Nanobody design against ethylmalonyl-CoA decarboxylase from Bacillaceae

Target sequence: MVALEYQKADQGYGIILINRPEKRNAISEEMIAMFRRCLKQARKDNIKFLVITSAGEKMFCSGGDLTYLHANLGESEALERLNPMKDVLYEIASFPVPVIGVLNGDALGGGCELATACDIRIAKESAKFGFVQSNLGILPGWGGGVLLYEKVHPTFALQWLMEGKVYDTHLLKDKGWINRIVAEHELEDYDKLLQSYISKNSRQMLLLKKQYIKNRKRNTLYGDMSAEVEQTASIWGSEEHKLAVGKFLARK

Starting nanobody and first template, numbered sequentially along the chain: QVQLQESGGGLVQAGSSLRLACAATGSTSNIVVMGWYRQAPGKQRGMVAIITDGGSALYADSVKGRFTISRDNAKNTVYLQMNSLKPEDTATYYCHAVDRSGLYTYSGEGSYWGQGTQVTVSS

Co-folded model of the target and the binder:
């Protein structure tokens, strides 16, 4: 089975499928290169919009598969290993047509950053989401904190990043992070689920996304995402990071 | 996988000292935090002291100045020197360790517990 797949649906939209349900759909180092190839192909396919979703019922994405990131990485090496996925998230946020996250299950840490990089989030009702990084003594590692400020009221973004809590879909819809809550059976038919977008033509979807990007709160998104990753890299594997994780995991 | 074995508990009088040890076996080169938690009957498990592989330590306020945590990275063993013991230090003391994978997951992977050793301090 391929860990990341792309296809163009007959109705004219692209689908990127994260397919590591046995690993809670964590993003491995090799999957980052696969993401970039999928996005490149999606740009070529003249699609109306792009869907990002995952296989399985439990998880959309649990974050990075970070067995690759050693505890004793220096700041420079941590930055090298975090930046590639930050670039993927920026590419999603800047994609020329709308990107819809279909959140089939939970997202935590980097998985929540990936979901936030999508323009619109449609979530299964039972799913839960968390920017949990503060519990581990770190910042978002892929630029997702900066992205969160773009997508919700800034006071809620600050609250979520500080608390590190896992929230349900109803709260997150009320806060504007989730656009639509759906029942599990509605995820079985994407053509029906996405009919309002399918019925539009490629040119108008492209122009709508262009207007959306132009109305972004900031014009320094890439630089600000890069700065957040630099800040996280500076504390990665620090004594404070290790102590925070020790206490957090002891609570079970 | 990591397996933890505590030793050094016992029954002592108030004012006495004990030294606990916890030896880790298995994939020991990846252990980044070790330490001690304690649980008295009817109470929640609480931190006593933890130490990183870099030597940074954190203590509960109730034990500062009386307890000292230390670590031998070559042996993957953590020690707790407990001086000036009080009856309220009576508890089961558990060794806890976190390996590298525990730094990066919310799910509890990379976290390991010992079986516990009893410390009883009589007045």
């Amino acid at each position: 089975m391929v860990a990341l797949e792309y296809q163009k649906a007959d109705q004219g939209y692209g689908i990127i499928l994260i397919n590591r349900p046995e690993k809670r759909n964590a993003i491995s180092e090799e999957m980052i290169a696969m993401f970039r190839r999928c996005l490149k192909q999606a740009r070529k396919d003249n699609i109306k919009f792009l869907v990002i979703t995952s296989a399985g019922e439990k998880m959309f994405c649990s974050g990075g598969d970070l067995t690759y990131l050693h505890a004793n990485l220096g700041e420079s090496e941590a930055l090298e290993r975090l930046n590639p996925m930050k670039d993927v998230l920026y590419e999603i946020a800047s994609f020329p047509v709308p990107v819809i996250g279909v959140l089939n299950g939970d997202a935590l840490g980097g998985g929540c950053e990936l979901a936030t990089a999508c323009d619109i989030r449609i979530a299964k009702e039972s799913a839960k989401f968390g920017f949990v990084q503060s519990n581990l003594g770190i910042l978002p590692g892929w630029g997702g904190g900066v992205l969160l400020y773009e997508k919700v009221h800034p006071t809620f973004a600050l609250q979520w990043l500080m608390e590190g809590k896992v929230y349900d879909t109803h709260l997150l819809k009320d806060k504007g992070w989730i656009n639509r809550i759906v029942a599990e059976h509605e995820l079985e038919d994407y053509d029906k689920l996405l009919q309002s977008y399918i019925s539009k033509n490629s040119r108008q979807m492209l122009l709508l996304k262009k207007q959306y990007i132009k109305n972004r709160k900031r014009n320094t998104l890439y630089g600000d995402m890069s700065a957040e990753v630099e800040q996280t890299a500076s504390i990665w594997g620090s004594e404070e990071h290790k102590l925070a994780v020790g206490k957090f995991l002891a609570r079970k | 996988q990591v397996q933890l074995q505590e030793s050094g508990g016992g029954l002592v009088q108030a004012g006495s000292s004990l030294r606990l040890a916890c030896a880790a076996t298995g994939s020991t080169s990846n252990i980044v935090v070790m330490g001690w938690y304690r649980q008295a009957p009817g109470k929640q498990r609480g931190m006593v002291a933890i130490i990183t592989d870099g030597g940074s330590a954190l203590y509960a306020d109730s034990v500062k100045g009386r307890f000292t945590i230390s670590r031998d990275n070559a042996k993957n063993t953590v020690y707790l020197q407990m001086n000036s013991l009080k009856p309220e230090d009576t508890a089961t003391y558990y060794c806890h360790a976190v390996d590298r994978s525990g730094l990066y997951t919310y799910s509890g992977e990379g976290s390991y517990w010992g079986q516990g050793t009893q410390v009883t301090v009589s007045s």

All structures and binding effects here are computed predictions, not measurements.

1. What does Y106->L + S107->W + G108->H do in CDR3? Result: The modelled interface improves, and this mutant becomes the template. Where serine only grazed target R24, W107 lies against target R24, S62 and K252 and hydrogen-bonds to S62. L106 gives up the tyrosine's packing, and H108 finds no stable partner. Binder R100 also gains a salt bridge to target E77. The broad indole is a plausible contributor, but the substitutions are not separated.

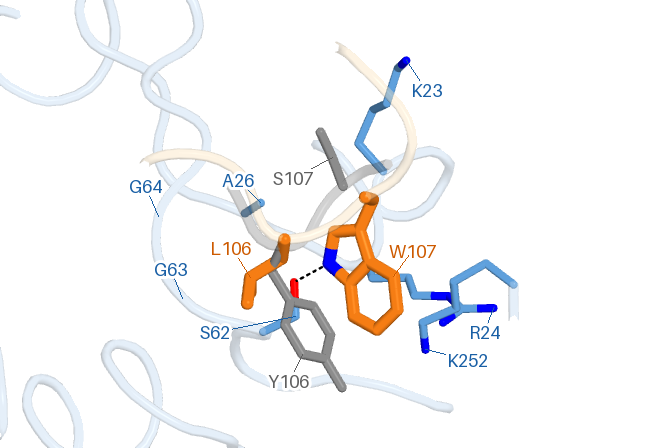
Y106->L + S107->W near target R24, S62 and K252, with the old binder overlaid on the new pose, old side chains gray, new ones orange and target residues blue. Only one of the repeated predictions is pictured each time, with dashes for its possible hydrogen bonds; the text counts only contacts that most of the models share.

2. How does Y104->F + T105->L in CDR3 compare with the template? Result: It is expected to be a weaker binder and is dropped. F104 keeps target L66 and W236 but loses the tyrosine's contact with E77, A78 and R81 and its backbone hydrogen bond to L66. L105 still touches target D65 but has no hydroxyl to bond with it. Both missing hydroxyls may matter.

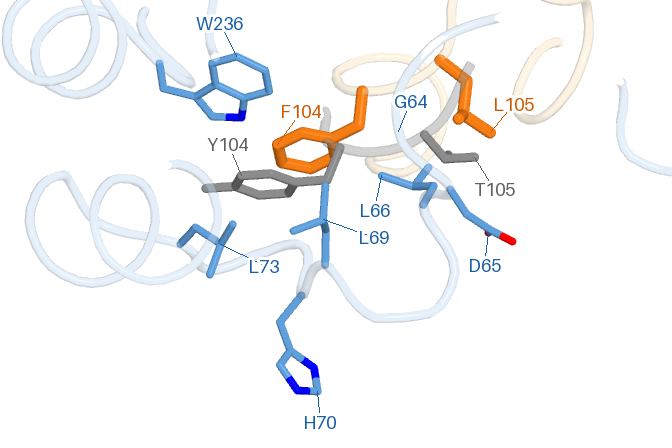
Y104->F + T105->L beside target D65, L66, L69 and W236.

3. What follows from L58->R in CDR2 + L103->N + T105->E in CDR3? Result: Predicted binding diminishes sharply, so the template stays. The binder shifts, and R58 trades target K247 for L243. Polar N103 loses the leucine's hold on target H241, K242 and V245. E105 loses the hydrogen bond to target D65, whose negative charge would probably repel it.

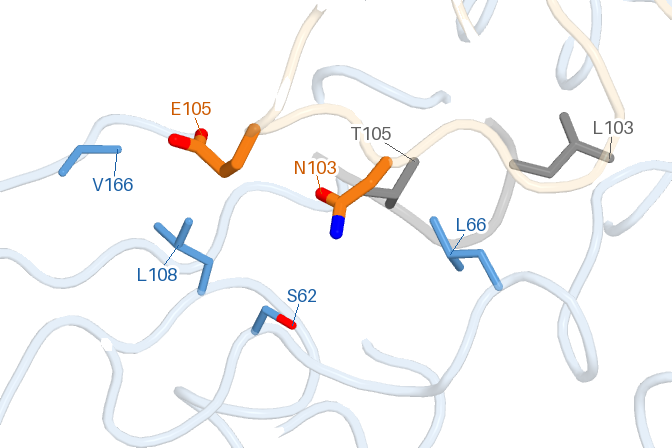
L103->N + T105->E near target L66 and L108, with the old binder overlaid on the new pose.

4. What about L58->F in CDR2 + Y104->N in CDR3? Result: By the model, this mutant is far less likely to bind, and it is set aside. F58 rests on target K247 much as leucine did. N104 hydrogen-bonds to the backbone of target L69 but no longer reaches E77, A78 or R81, and binder R100 loses its salt bridge. The shortened side chain at 104 is the likelier cause.

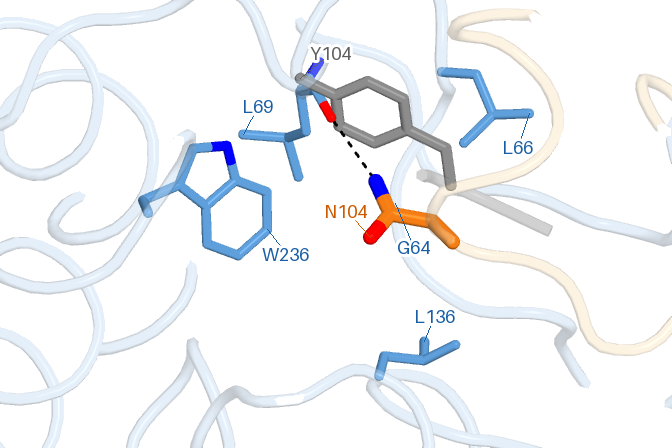
Y104->N among target L66, L69 and W236, with the old binder overlaid on the new pose.

5. How does L106->Y + W107->T fare in CDR3? Result: The modelled interface deteriorates, and neither substitution is kept. The restored Y106 returns to target L108 and V132, while T107 retains R24 but loses S62 and K252. The tyrosine's packing apparently does not make up for the losses, which include the salt bridge from binder R100.

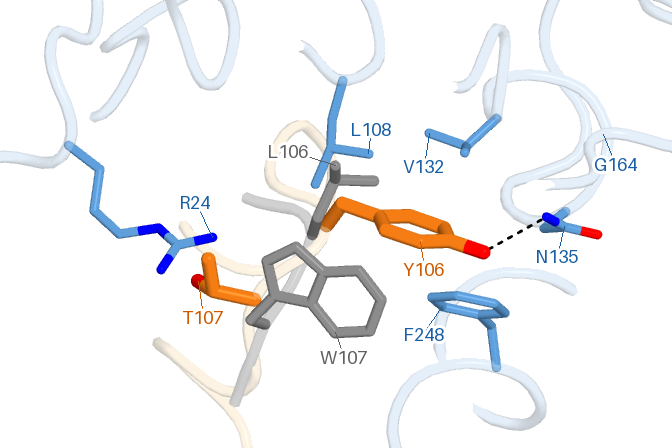
L106->Y + W107->T near target R24, L108 and V132, with the old binder overlaid on the new pose.

6. What is the effect of G102->R + S111->T in CDR3? Result: The pair is expected to reduce affinity and is discarded. R102 leans on target L249, which glycine only brushed, and T111 meets it as serine did. However, binder V98 loses L249 and binder V32 loses target K242. The added bulk may displace existing contacts.

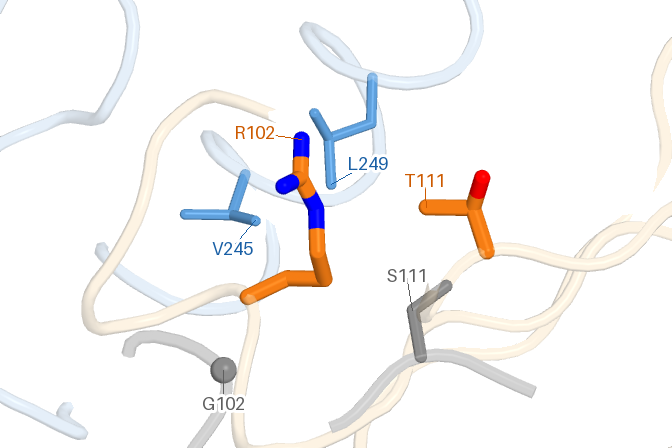
G102->R + S111->T beside target V245 and L249.

7. How does the CDR3 pair L103->P + Y104->F perform? Result: A much weaker binder is expected, and the template stands. The pose moves. P103 leaves target H241, K242 and V245 for L66 and loses the backbone hydrogen bond to W236, possibly because proline has no amide hydrogen. F104 again misses target E77, A78 and R81.

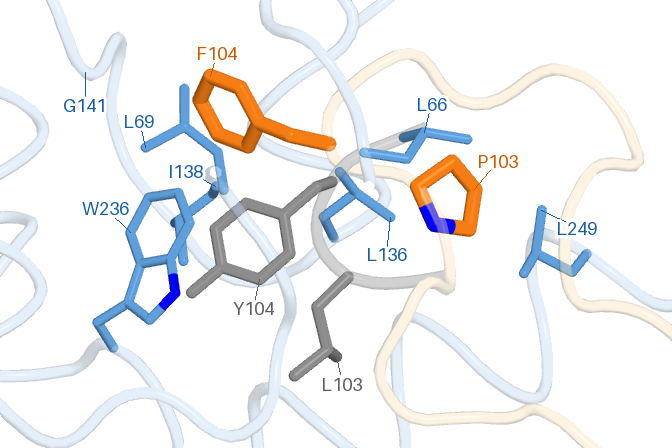
L103->P + Y104->F near target L66, L69 and W236, with the old binder overlaid on the new pose.

8. What happens with D53->P in CDR2 + V98->Y + Y104->F in CDR3? Result: Binding is predicted to diminish greatly, and the mutant is dropped. No reliable complex emerges, so new contacts cannot be read. Proline cannot replace the salt bridge from D53 to target K242, and tyrosine might crowd target L249, where V98 sat, but the cause remains uncertain.

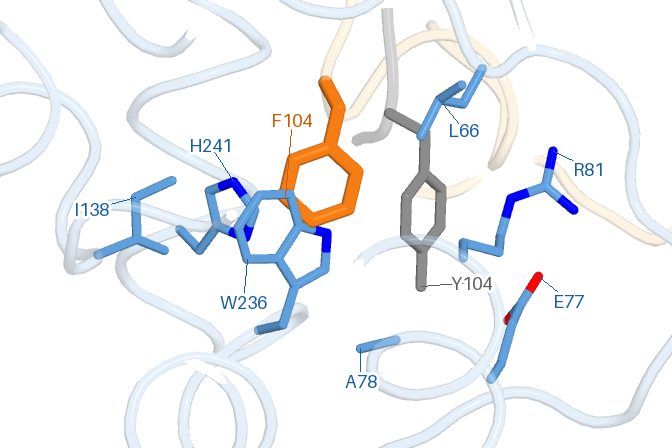
Y104->F, with the mutant laid onto the template's pose near target L66, E77, R81 and W236.

9. What does S101->Y + T105->K do in CDR3? Result: The model rates this mutant less likely to bind, so the template is unchanged. Position 101 exchanges target T67 for H70. K105 hardly touches target D65 despite their opposite charges, and the threonine's hydrogen bond is gone. A short hydroxyl side chain seems to suit this spot better than a long cation.

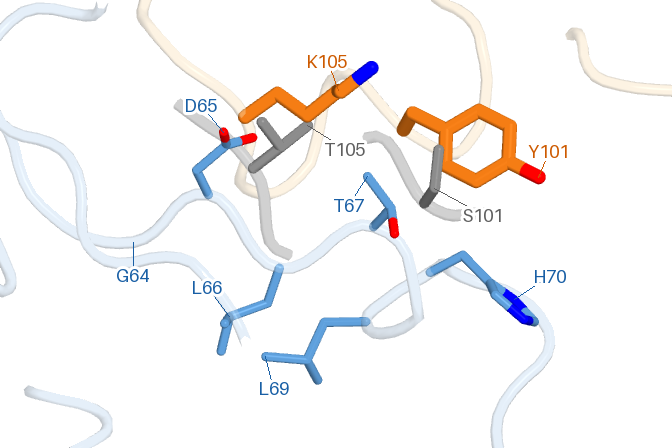
S101->Y + T105->K near target D65, T67 and H70.

10. How does Y104->E + L106->D in CDR3 turn out? Result: The modelled interface deteriorates severely, and both are discarded. In a shifted pose, D106 forms a salt bridge with target R24, but E104 only skims the area around target L66 and loses the tyrosine's packing. A carboxylate is probably a poor substitute for a ring beside target L66 and W236.

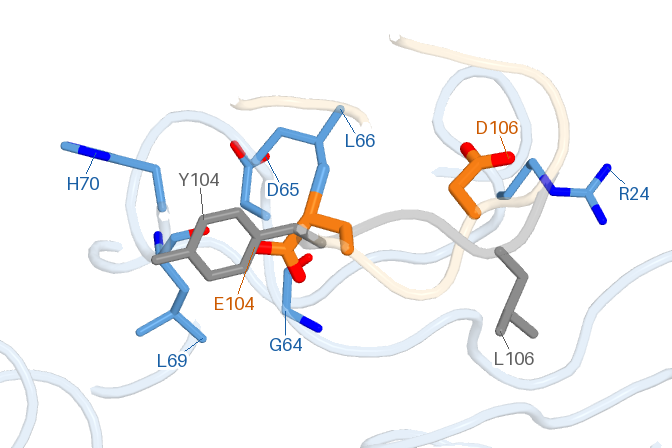
Y104->E + L106->D near target R24, D65 and L66, with the old binder overlaid on the new pose.

11. What comes of V32->I in CDR1 + E109->G in CDR3? Result: The pair is expected to enhance affinity and is carried into the template. I32 stays on target K242. E109 had a salt bridge to target K23 but also sat near the like-charged D65, whereas glycine makes no lasting contact. Binder R100 gains a hydrogen bond to the backbone of target H70. Relieved repulsion or a freer loop may help, though I32 could contribute too.

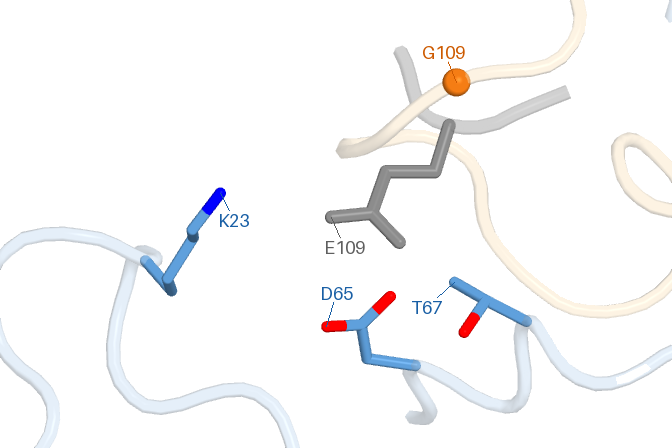
E109->G near target K23, D65 and T67.

12. What about S101->G + Y104->L + T105->V in CDR3? Result: The expectation is a far weaker binder, and none is retained. G101 lets go of target L69, and L104 keeps only L66 of the tyrosine's partners. V105 leaves target D65 for the hydrophobic L136, V245 and F248. Nonpolar packing alone apparently cannot replace the ring and the hydrogen bonds.

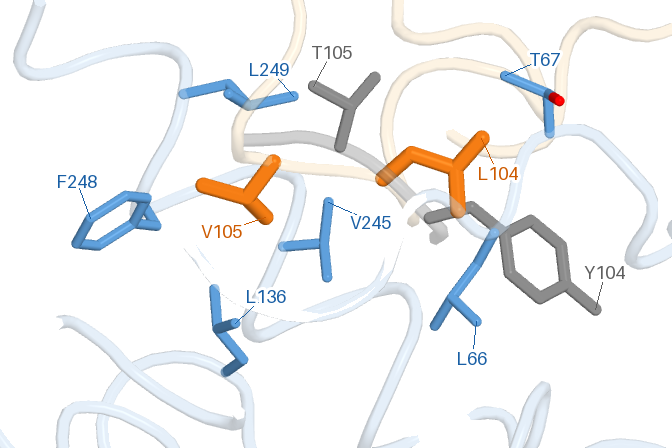
Y104->L + T105->V near target L66, L136, V245 and F248, with the old binder overlaid on the new pose.

13. How does V98->T + W107->I in CDR3 compare? Result: Predicted binding is essentially unchanged, and the template stays. T98 loosens the contact with target L249. I107 keeps target R24 and adds K23 but loses S62 and F248. Binder S111 gains a hydrogen bond to the backbone of L249, which may compensate. Tryptophan is thus not indispensable at 107.

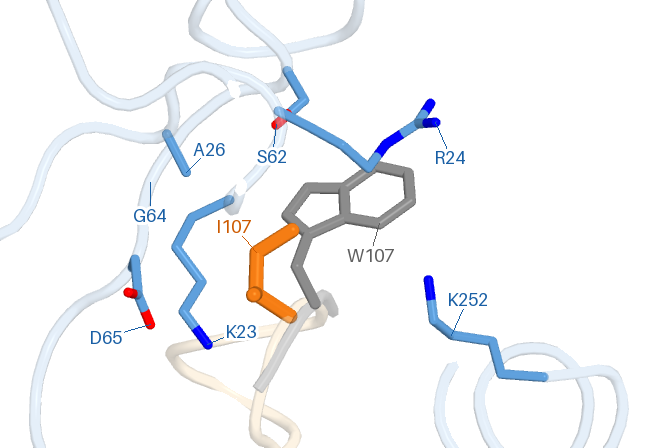
W107->I near target K23, R24 and S62.

14. What follows from I50->F + L58->I in CDR2 + R100->M in CDR3? Result: The mutant is much less likely to bind, by the model, and is set aside. It has no dependable pose. In the template, I50 and L58 rest on target L243 and K247, and R100 forms a salt bridge with target E77. Methionine cannot form that bridge, and the CDR2 changes may disturb the packing, but their shares are unknown.

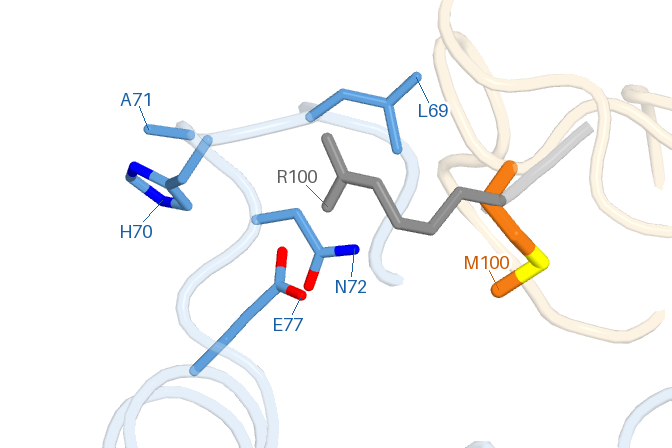
R100->M, with the mutant laid onto the template's pose near target L69, H70 and E77.

15. What is the effect of G55->K in CDR2 + T105->S in CDR3? Result: It is predicted to boost binding and becomes the template. S105 preserves the hydrogen bond to target D65 while giving up T67. K55, like glycine, scarcely touches target E239, although their charges are complementary. Binder V33 and L103 regain target K242. The contacts do not clearly explain which substitution helps.

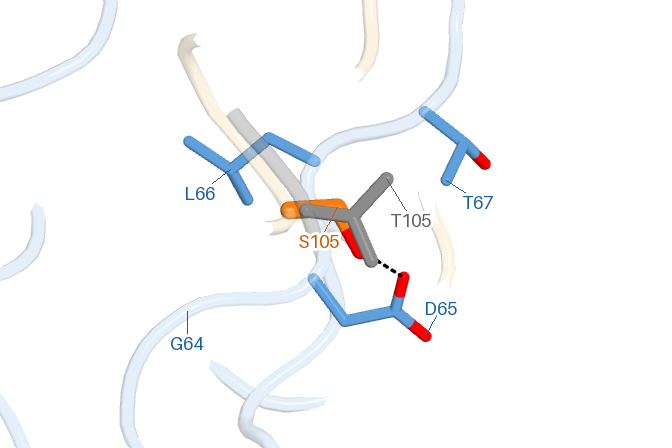
T105->S beside target D65, L66 and T67.

16. How does V33->R in CDR1 + L106->P in CDR3 fare? Result: Expected affinity falls steeply, and the mutant is dropped. No trustworthy pose is found. V33 lay against target K242 and G246, where arginine would add bulk and like charge. L106 had settled against target L136, V245 and F248, a fit that proline could distort. Either may be responsible.

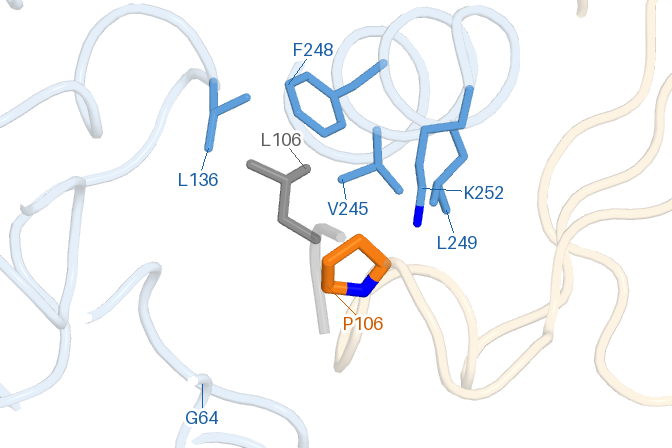
L106->P, with the mutant laid onto the template's pose near target L136, V245 and F248.

17. What does G102->A + W107->L do in CDR3? Result: The modelled interface deteriorates, and the template is retained. A102, like glycine, only grazes target V245 and L249. L107 moves to target K23 and D65, losing R24, S62, F248 and the backbone hydrogen bond to K252. Since isoleucine kept R24 in a tolerated mutant, that loss may matter, as may the added methyl at 102.

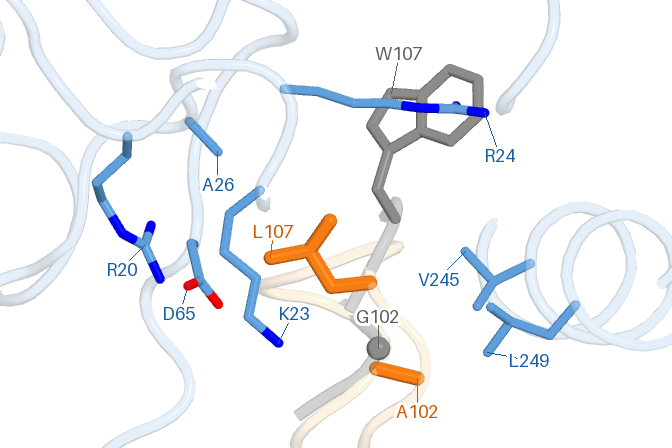
G102->A + W107->L near target K23, R24, D65, V245 and L249.

The best design is mutant 15, carrying V32->I + G55->K + T105->S + Y106->L + S107->W + G108->H + E109->G. It has a confidently modelled interface and is expected to be a much stronger binder than the starting nanobody.

Final sequence: QVQLQESGGGLVQAGSSLRLACAATGSTSNIIVMGWYRQAPGKQRGMVAIITDGKSALYADSVKGRFTISRDNAKNTVYLQMNSLKPEDTATYYCHAVDRSGLYSLWHGGSYWGQGTQVTVSS

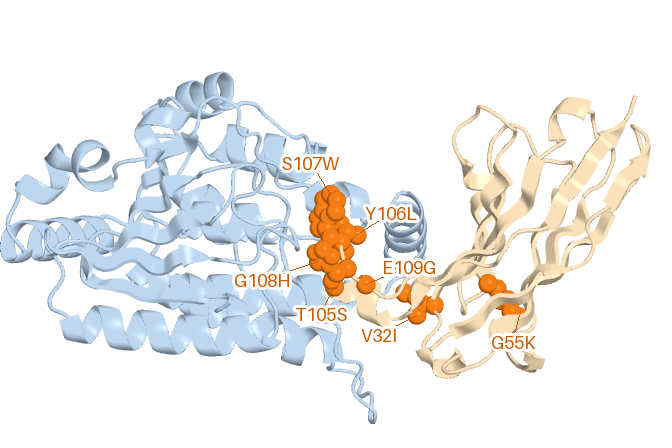
The final complex, with the target pale blue, the binder pale orange and side chains that differ from the start as orange spheres.

For this target, the predictions favor a binder that covers the helical stretch from E239 to A250. Binder I32, V33, M47, I50, L58, V98 and L103 supply nonpolar packing there, T52 and S56 hydrogen-bond to target E239, and D53 pairs with target K242.

In CDR3, they favor tyrosine at 104 among target L66, E77, R81 and W236, a small hydroxyl at 105 for target D65, and arginine at 100 for target E77. Leucine suits 106 beside target L136, V245 and F248. At 107, a sizeable hydrophobic residue against target R24 is favored, with isoleucine a possible alternative to tryptophan.

The predictions disfavor replacing binder Y104 or L103, putting charged or purely nonpolar residues at 105, enlarging G102, and placing proline at the contact positions tried. Because every mutant combines substitutions, these preferences are inferences from recurring patterns.